Side-chain replacements in a nanobody against guanylate kinase

The target is guanylate kinase from an Acidobacteriota bacterium, possibly one domain of it.

Target sequence: MSIVYIISAPSGSGKSTLVNELRKLVPQLEFSISYTTRPVRGSEQNGREYFFVPRAEFDDMVRKGQFLEYAEVFGNCYGTAQQILDKAQNEGNDLLLDIDVQGAEQIKKKLPEAVSIFVLPPDREKL

Starting nanobody, numbered sequentially like the target: DVQLQASGGGSVQAGGSLRLSCVASQNLSNIVTMGWYRQVPGSQRERVALIFFDIIDYAGSVEGRFTISRDNAKNSIYLQMNNLKPEDSAVYYCRALRSRVYWGQGTQVTVSS

The two are predicted to dock like this:
């Protein structure tokens, strides 16, 4: 039985560090790389941080029902493909979703048994 | 590469208590998630309780009655089950996430009216 872990956090909370450590500790953990319509930034690479796609392609995936969740944030779309959940379940692996609060709410409606993890930034923001 | 041995099942009257134990063959520091699932014949296994790092998560049906705990020195987790109900009757399984998912063999819990 696959567990779906939903990790959400504000920027600068250390979420990417936690995600990287989990992926190292559990090589068979499925990790969902989201689709986005925002442009590549800095040293990001397609298929690593995101699948960077044009808006028309994203909209086509929405129309075809290919997203488990999706949202628009500040004019850019983000989505989680249904396919990664199907793959994790078929292989008997747990799945890690690194998504925002809107996406987490959508996933919890569809998968009430998902484990929600909210990562709080350390008190360094207040210092 | 993790073996899990669950124990502590048995028969008890409704309102009673049982304590399940699960011993891992490795230090718990190497295990990302440990927890308990249960299964009634003809149904899928359902999550009962788990520990993910320092986060503890319970199914709503057992919250307030069941307590999961960890003893790192004994490489064990426990499930203290209080105020047991007939609907808690099931085979209980220990589960660990390390390099992949590992399951223990089940232990039967039977709660009679």
């Amino acid at each position: 039985m696959s567990i779906v872990y939903i990790i959400s956090a504000p920027s600068g909370s250390g979420k990417s560090t936690l995600v990287n450590e989990l992926r190292k500790l559990v090589p068979q953990l499925e990790f969902s790389i989201s689709y986005t319509t925002r442009p590549v930034r800095g040293s990001e690479q397609n298929g690593r941080e995101y699948f960077f796609v044009p808006r028309a392609e994203f909209d086509d995936m929405v129309r075809k029902g290919q997203f488990l969740e999706y949202a628009e944030v500040f004019g850019n779309c983000y989505g989680t493909a249904q396919q990664i959940l199907d793959k994790a379940q078929n292989e008997g692996n747990d799945l890690l979703l690194d998504i925002d609060v809107q996406g987490a709410e959508q996933i919890k409606k569809k998968l009430p048994e998902a484990v929600s993890i909210f990562v709080l930034p350390p008190d360094r923001e207040k210092l | 590469d993790v073996q899990l041995q669950a124990s502590g099942g048995g028969s008890v009257q409704a309102g009673g208590s049982l304590r399940l134990s699960c011993v891992a063959s490795q230090n718990l520091s190497n295990i990302v998630t440990m927890g308990w699932y249960r299964q009634v014949p003809g149904s899928q296994r359902e999550r009962v309780a788990l520990i993910f790092f320092d986060i503890i998560d319970y199914a709503g049906s057992v919250e307030g009655r069941f307590t999961i705990s960890r003893d790192n020195a004994k490489n064990s987790i426990y499930l203290q089950m209080n105020n047991l109900k007939p609907e808690d009757s099931a085979v209980y399984y220990c589960r660990a996430l390390r390099s992949r998912v590992y399951w223990g063999q089940g232990t039967q819990v039977t709660v009679s009216s």

All structures and binding outcomes here come from computation rather than measurement.

The first candidate, Leu50Val + Leu97Met, scores far below the starting design, which remains the reference, the best design so far. In the reference, binder Leu50 in CDR2 packs against target Val115, and Leu97 in CDR3 against target Tyr5 and Val26. The candidate has no reliable pose. Both new side chains are hydrophobic, so shape may matter at one or both sites.

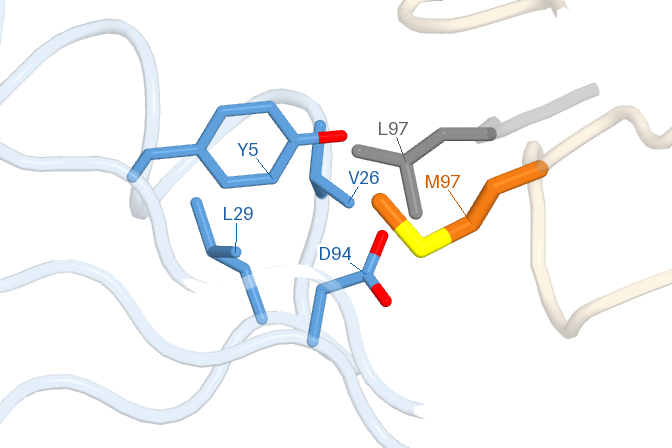
Leu97Met near target Tyr5, Val26, Leu29 and Asp94, with the old side chain gray, the new one orange and target residues blue. Here and below, any dashes link polar atoms that lie close in one sampled model; only those that persist from model to model count as bonds in the text.

Phe53His + Leu97Gln also ranks far lower. Binder Phe53 in CDR2 normally rests on the target's helical Leu18 and Leu22, and the prediction finds no dependable placement for the candidate. Both replacements bring polar groups to largely nonpolar surfaces, a plausible cost.

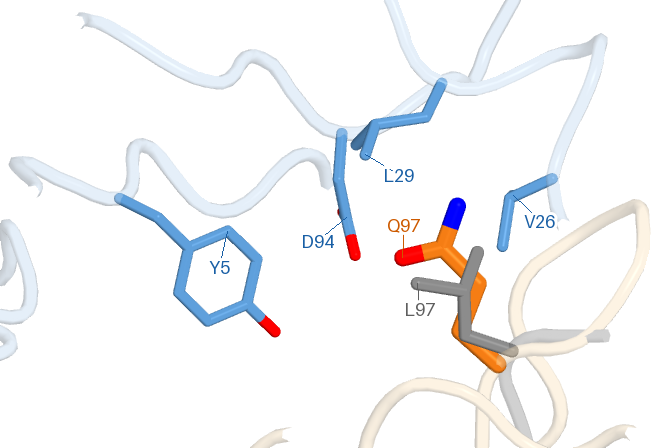
Leu97Gln beside target Tyr5, Val26, Leu29 and Asp94.

Asp57Ser + Val101Ile scores level with the reference and is not kept. Binder position 57 in CDR2 only grazes target Val115 with either side chain. In CDR3, Ile101 brushes target Gly92 and Asp94 as valine does, and also reaches Asn93. Such light contacts seem to matter little here.

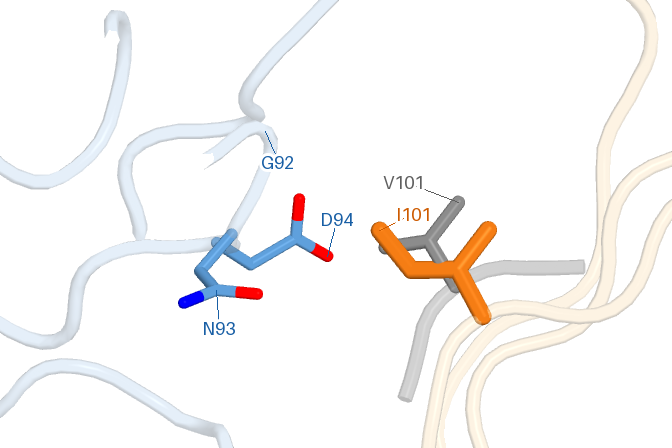
Val101Ile next to target Gly92, Asn93 and Asp94.

Arg95Pro + Arg98Asp comes out far behind in the prediction, without a credible pose. Binder Arg95 in CDR3 forms a salt bridge with target Asp94, hydrogen-bonds to the Met1 backbone and packs against Ile3, whereas binder Arg98 only skims target Leu25 and Val26. Proline lacks arginine's charge and reach, making it the likelier cause.

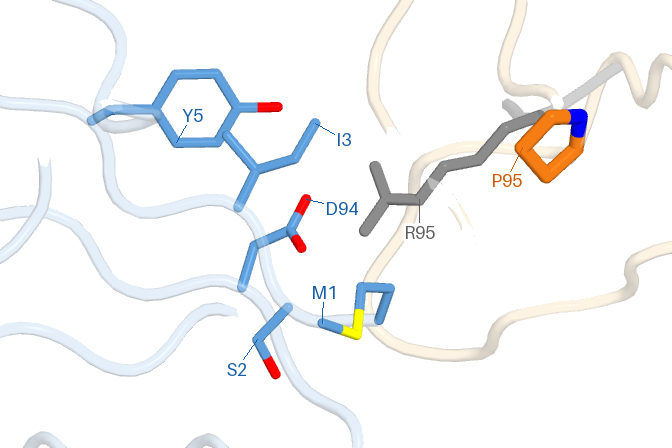
Arg95Pro overlaid on the reference pose, near target Met1, Ile3 and Asp94.

Thr33Ser + Phe53Leu is predicted to bind more tightly and becomes the reference. In CDR1, the hydrogen bond from Thr33 to target Tyr5 gives way to a faint contact from serine. Binder Leu53 keeps the packing on target Leu22 but loses that on Leu18. These thinner contacts do not explain the gain, and neither replacement can be credited alone.

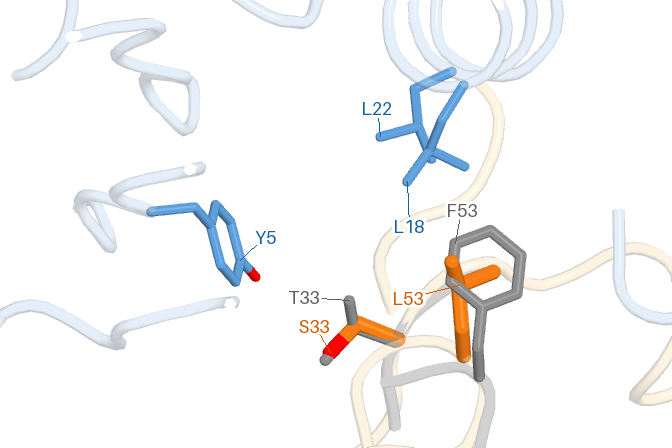
Phe53Leu and Thr33Ser with target Tyr5, Leu18 and Leu22.

Ile55Leu + Arg100Thr leaves the ranking essentially unchanged, and the reference stands. Binder position 55 in CDR2 still packs against target Ile117, and position 100 in CDR3 against target Gln28. The first site appears to accept either aliphatic isomer, and the second seems not to need a charge.

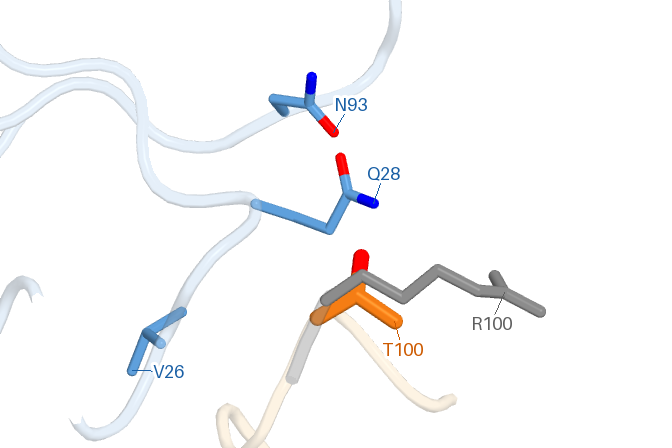
Arg100Thr near target Val26, Gln28 and Asn93.

Arg95Met + Arg100Tyr ranks far below the reference and yields no trustworthy complex. Methionine keeps much of the length of binder Arg95 but cannot reproduce its bonds to target Asp94 and Met1. That loss is a likely cause, although a bulky tyrosine beside target Gln28 may contribute.

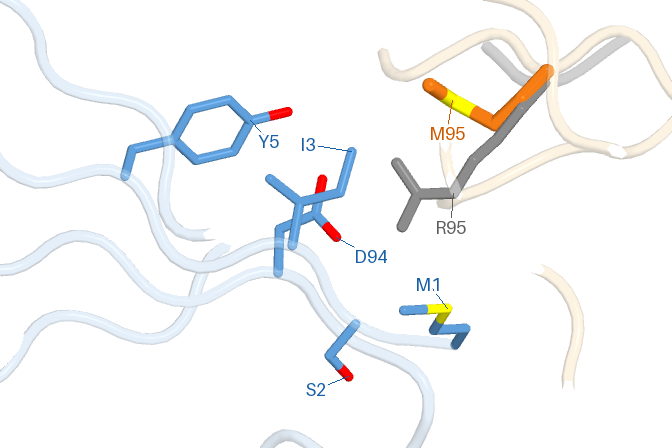
Arg95Met overlaid on the reference pose, near target Met1, Ile3 and Asp94.

Arg98Lys + Ser99Asp comes out ahead in the prediction and is carried forward. Binder Lys98, like arginine, makes only glancing contact with target Leu25 and Val26. Its CDR3 neighbour Ser99 shares a backbone hydrogen bond with target Gln28, while Asp99 merely skims the target from Leu25 to Gln28. No stronger contact accounts for the improvement.

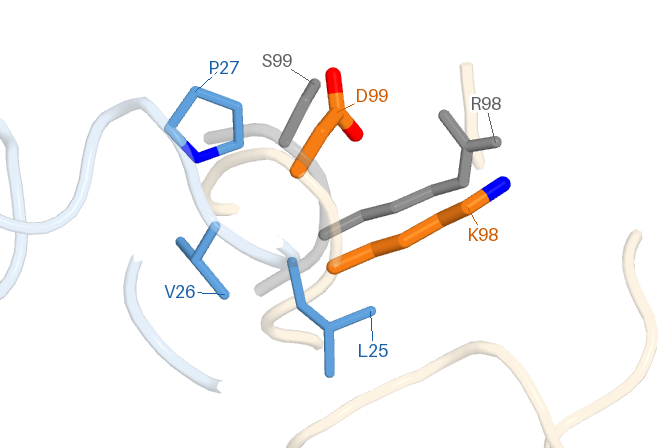
Ser99Asp and Arg98Lys alongside target Leu25, Val26 and Pro27.

With Phe52Glu + Asp99Val, the design scores far below the new reference and has no reliable pose. Binder Phe52 in CDR2 lies against target Tyr5, Leu22 and Ile117. Burying a carboxylate there is probably costlier than changing the lightly engaged binder Asp99.

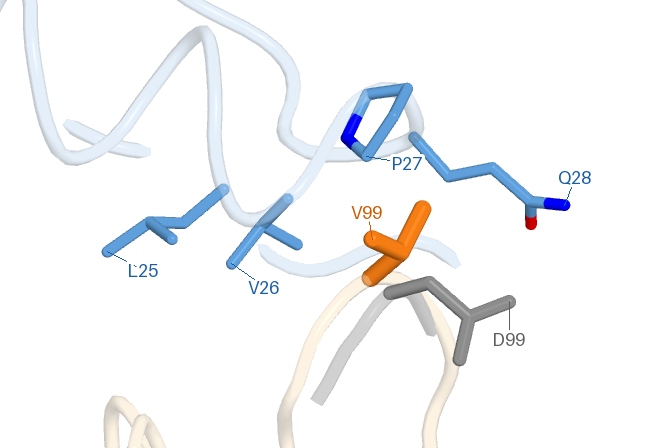
Asp99Val overlaid on the reference pose, beside target Leu25, Val26, Pro27 and Gln28.

Phe52Val + Asp57Ser is predicted to bind more weakly. Binder Val52 packs against target Tyr5 and Val115 but leaves Leu22 and Ile117. Binder Asp57 packs on target Val115 in this reference, and serine loosens that contact. Binder Leu50 also shifts from target Val115 to Ile3, and Ser33 gains a hydrogen bond to target Tyr5. Since Asp57Ser was tolerated in an earlier pairing, the missing ring is the likelier cause.

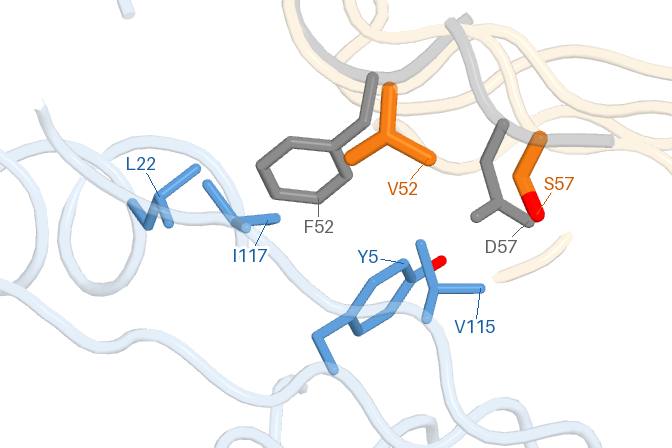
Phe52Val and Asp57Ser with target Tyr5, Leu22, Val115 and Ile117.

Val32Phe + Phe52Glu falls far behind in the prediction, with no convincing placement. Binder Val32 in CDR1 sits against target Leu25 and Val26, where a ring could be crowded. Glutamate at binder position 52 has now accompanied a large drop with different partners, suggesting that the hydrophobic patch around target Leu22 and Ile117 disfavors it.

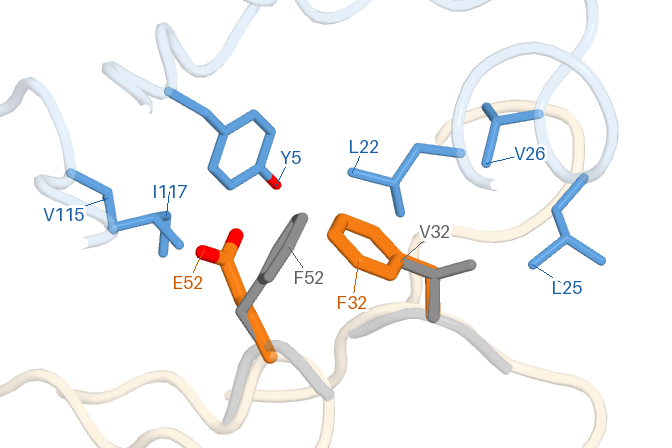
Phe52Glu and Val32Phe overlaid on the reference pose, among target Tyr5, Leu22, Leu25, Val26 and Ile117.

Leu53His + Arg95Lys ranks far lower. Binder Leu53, which packs on target Leu18 in the current reference, gives way to a histidine that only grazes Leu22. Binder Lys95 preserves the bonds to target Asp94 and Met1 but loses the packing on Ile3. Keeping the salt bridge is therefore not enough in this pair, and either lost hydrophobic contact could be responsible.

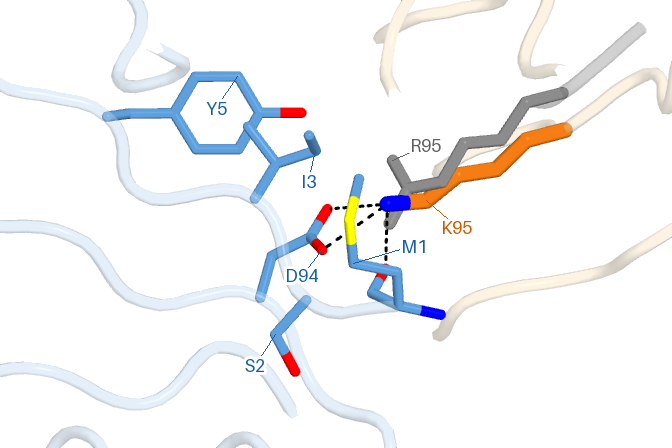
Arg95Lys near target Met1, Ile3 and Asp94.

Ile56Pro + Val101Ile scores above the reference and takes its place. Binder position 56 in CDR2 has no lasting target contact before or after, and Ile101 again adds a light touch on target Asn93. Elsewhere, binder Ser33 now packs against and hydrogen-bonds to target Tyr5, while Phe52 gains target Ile7 and loses Leu22. Val101Ile brought no gain in its earlier pairing, so proline may help by restraining the loop, though its effect is not isolated.

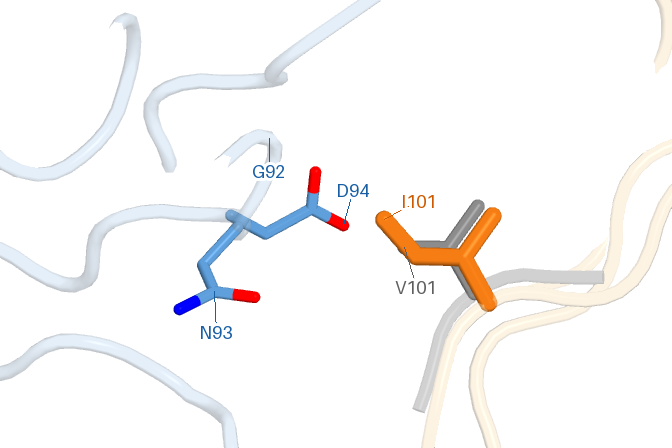
Val101Ile beside target Gly92, Asn93 and Asp94.

Asp57Leu + Arg95Tyr scores far below this reference, and no dependable pose emerges. Leucine at binder position 57 might suit target Val115, but tyrosine at 95 cannot form the salt bridge to target Asp94. The drop matches those of the other candidates lacking Arg95.

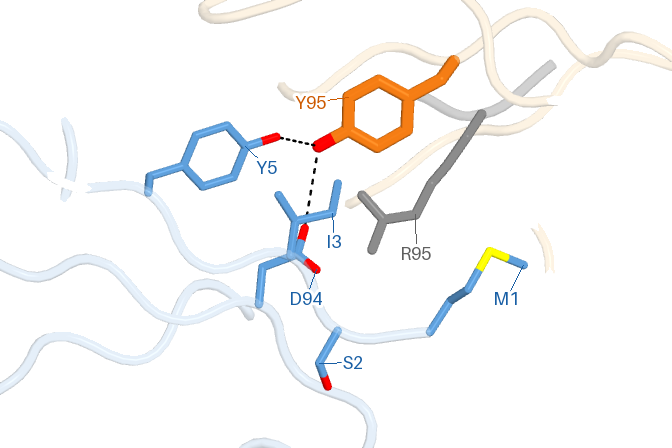
Arg95Tyr near target Met1, Ile3, Tyr5 and Asp94.

For Leu28Ile + Ser29Leu, the prediction is about even, so the reference is retained. Neither CDR1 position engages the target consistently with either side chain, which probably explains the indifference. Binder Leu97 picks up packing on target Asp94 without evident benefit.

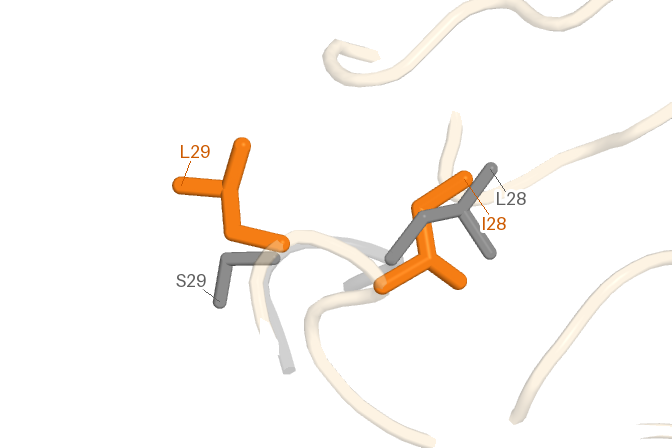
Leu28Ile and Ser29Leu, with no target residue close enough to be drawn.

Leu53Trp + Leu97Lys is predicted to bind far more weakly and cannot be placed reliably. Binder Leu53 now fits against target Leu18, Leu22 and Ile117, where tryptophan may be too large. Lysine at binder position 97 would bring a charge against target Tyr5 and Val26. Either could disrupt the interface.

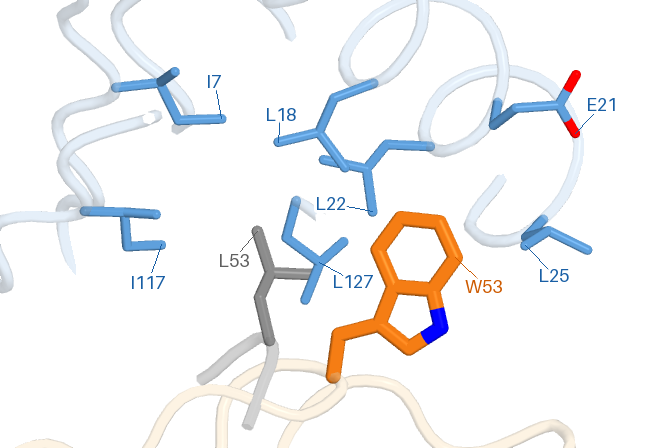
Leu53Trp among target Ile7, Leu18, Leu22 and Ile117.

Ala59Thr + Leu97Gly ranks lower. Binder position 59 in CDR2 loses a marginal contact with target Glu113. Gly97 only skims target Val26 and Gln28, giving up leucine's packing on Tyr5 and Val26. Binder Val32, Ser33 and Tyr37 lose packing on target Leu22, Tyr5 and Ile3, respectively, and new contacts from binder Leu50 and Phe52 do not compensate. Removing the leucine side chain plausibly unsettles its surroundings.

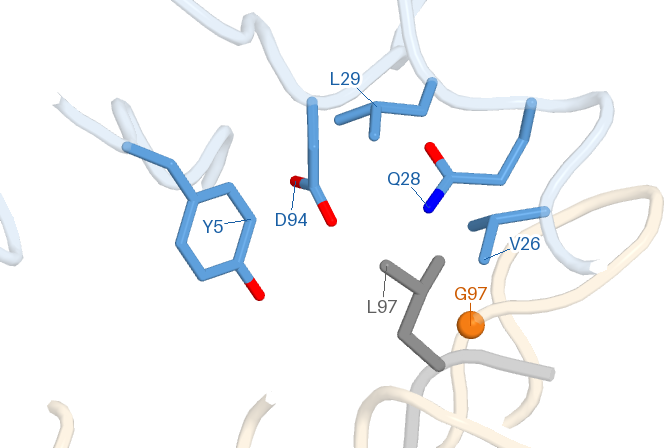
Leu97Gly near target Tyr5, Val26 and Gln28.

Asn30Gly + Phe52Ile comes out behind in the prediction. Binder position 30 in CDR1 loses only a faint contact with target Leu25. Binder Ile52 holds target Tyr5 and Ile117 but misses Ile7 and Val115, and binder Ile55 loses its packing on target Ile117. Like valine, isoleucine seems to cover this patch less well than phenylalanine.

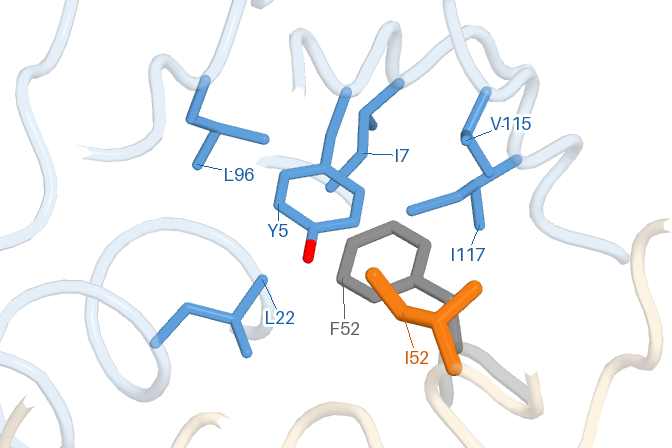
Phe52Ile with target Tyr5, Ile7, Val115 and Ile117.

Ser33Val + Arg95Val ranks far below the reference, without a credible complex. Valine lacks the hydroxyl that binder Ser33 can offer target Tyr5, and at position 95 it has neither the length nor the charge to pair with target Asp94. The two losses cannot be separated.

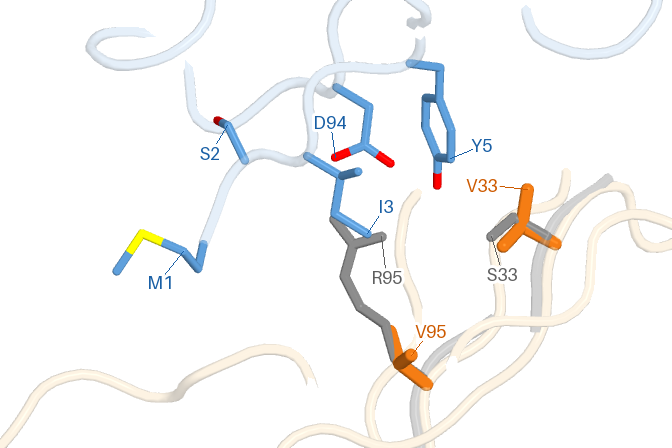
Arg95Val and Ser33Val overlaid on the reference pose, near target Met1, Ile3, Tyr5 and Asp94.

The best design overall carries Thr33Ser + Phe53Leu + Ile56Pro + Arg98Lys + Ser99Asp + Val101Ile. It scores far above the starting nanobody, and its interface is predicted with confidence.

Final sequence: DVQLQASGGGSVQAGGSLRLSCVASQNLSNIVSMGWYRQVPGSQRERVALIFLDIPDYAGSVEGRFTISRDNAKNSIYLQMNNLKPEDSAVYYCRALKDRIYWGQGTQVTVSS

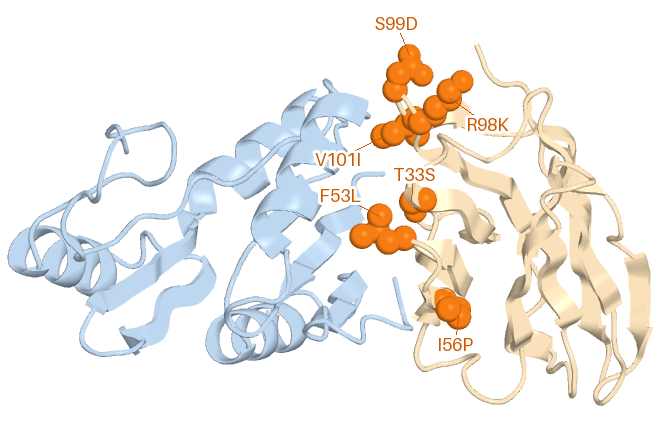
The whole final complex, with the target pale blue, the binder pale orange and side chains that differ from the start as orange spheres.

The predictions favor a binder that covers the target's hydrophobic strand and helix surface with well-fitted side chains. Binder Phe52 supplies a broad ring against target Tyr5, Ile7, Val115 and Ile117. Aliphatic residues surround it: Leu53 on target Leu18, Leu22 and Ile117, Val32 on target Leu22, Leu25 and Val26, Leu97 on target Tyr5 and Val26, Leu50 on target Val115, and isoleucine or leucine at 55 on target Ile117.

Among polar contacts, the predictions favor arginine at binder position 95, which engages target Asp94, Met1 and Ile3 together, and a small hydroxyl side chain at 33 facing target Tyr5. In the framework, Arg47 forms a salt bridge with target Glu113 and Tyr37 packs on target Ile3, though neither was varied. Binder positions 28, 29 and 100 tolerate some change, and the peripheral Pro56, Lys98, Asp99 and Ile101 accompany gains without clear contact explanations. Although every replacement was tested in a pair, the pattern argues against replacing Arg95 or Leu97, shrinking or charging position 52, and putting histidine or tryptophan at 53.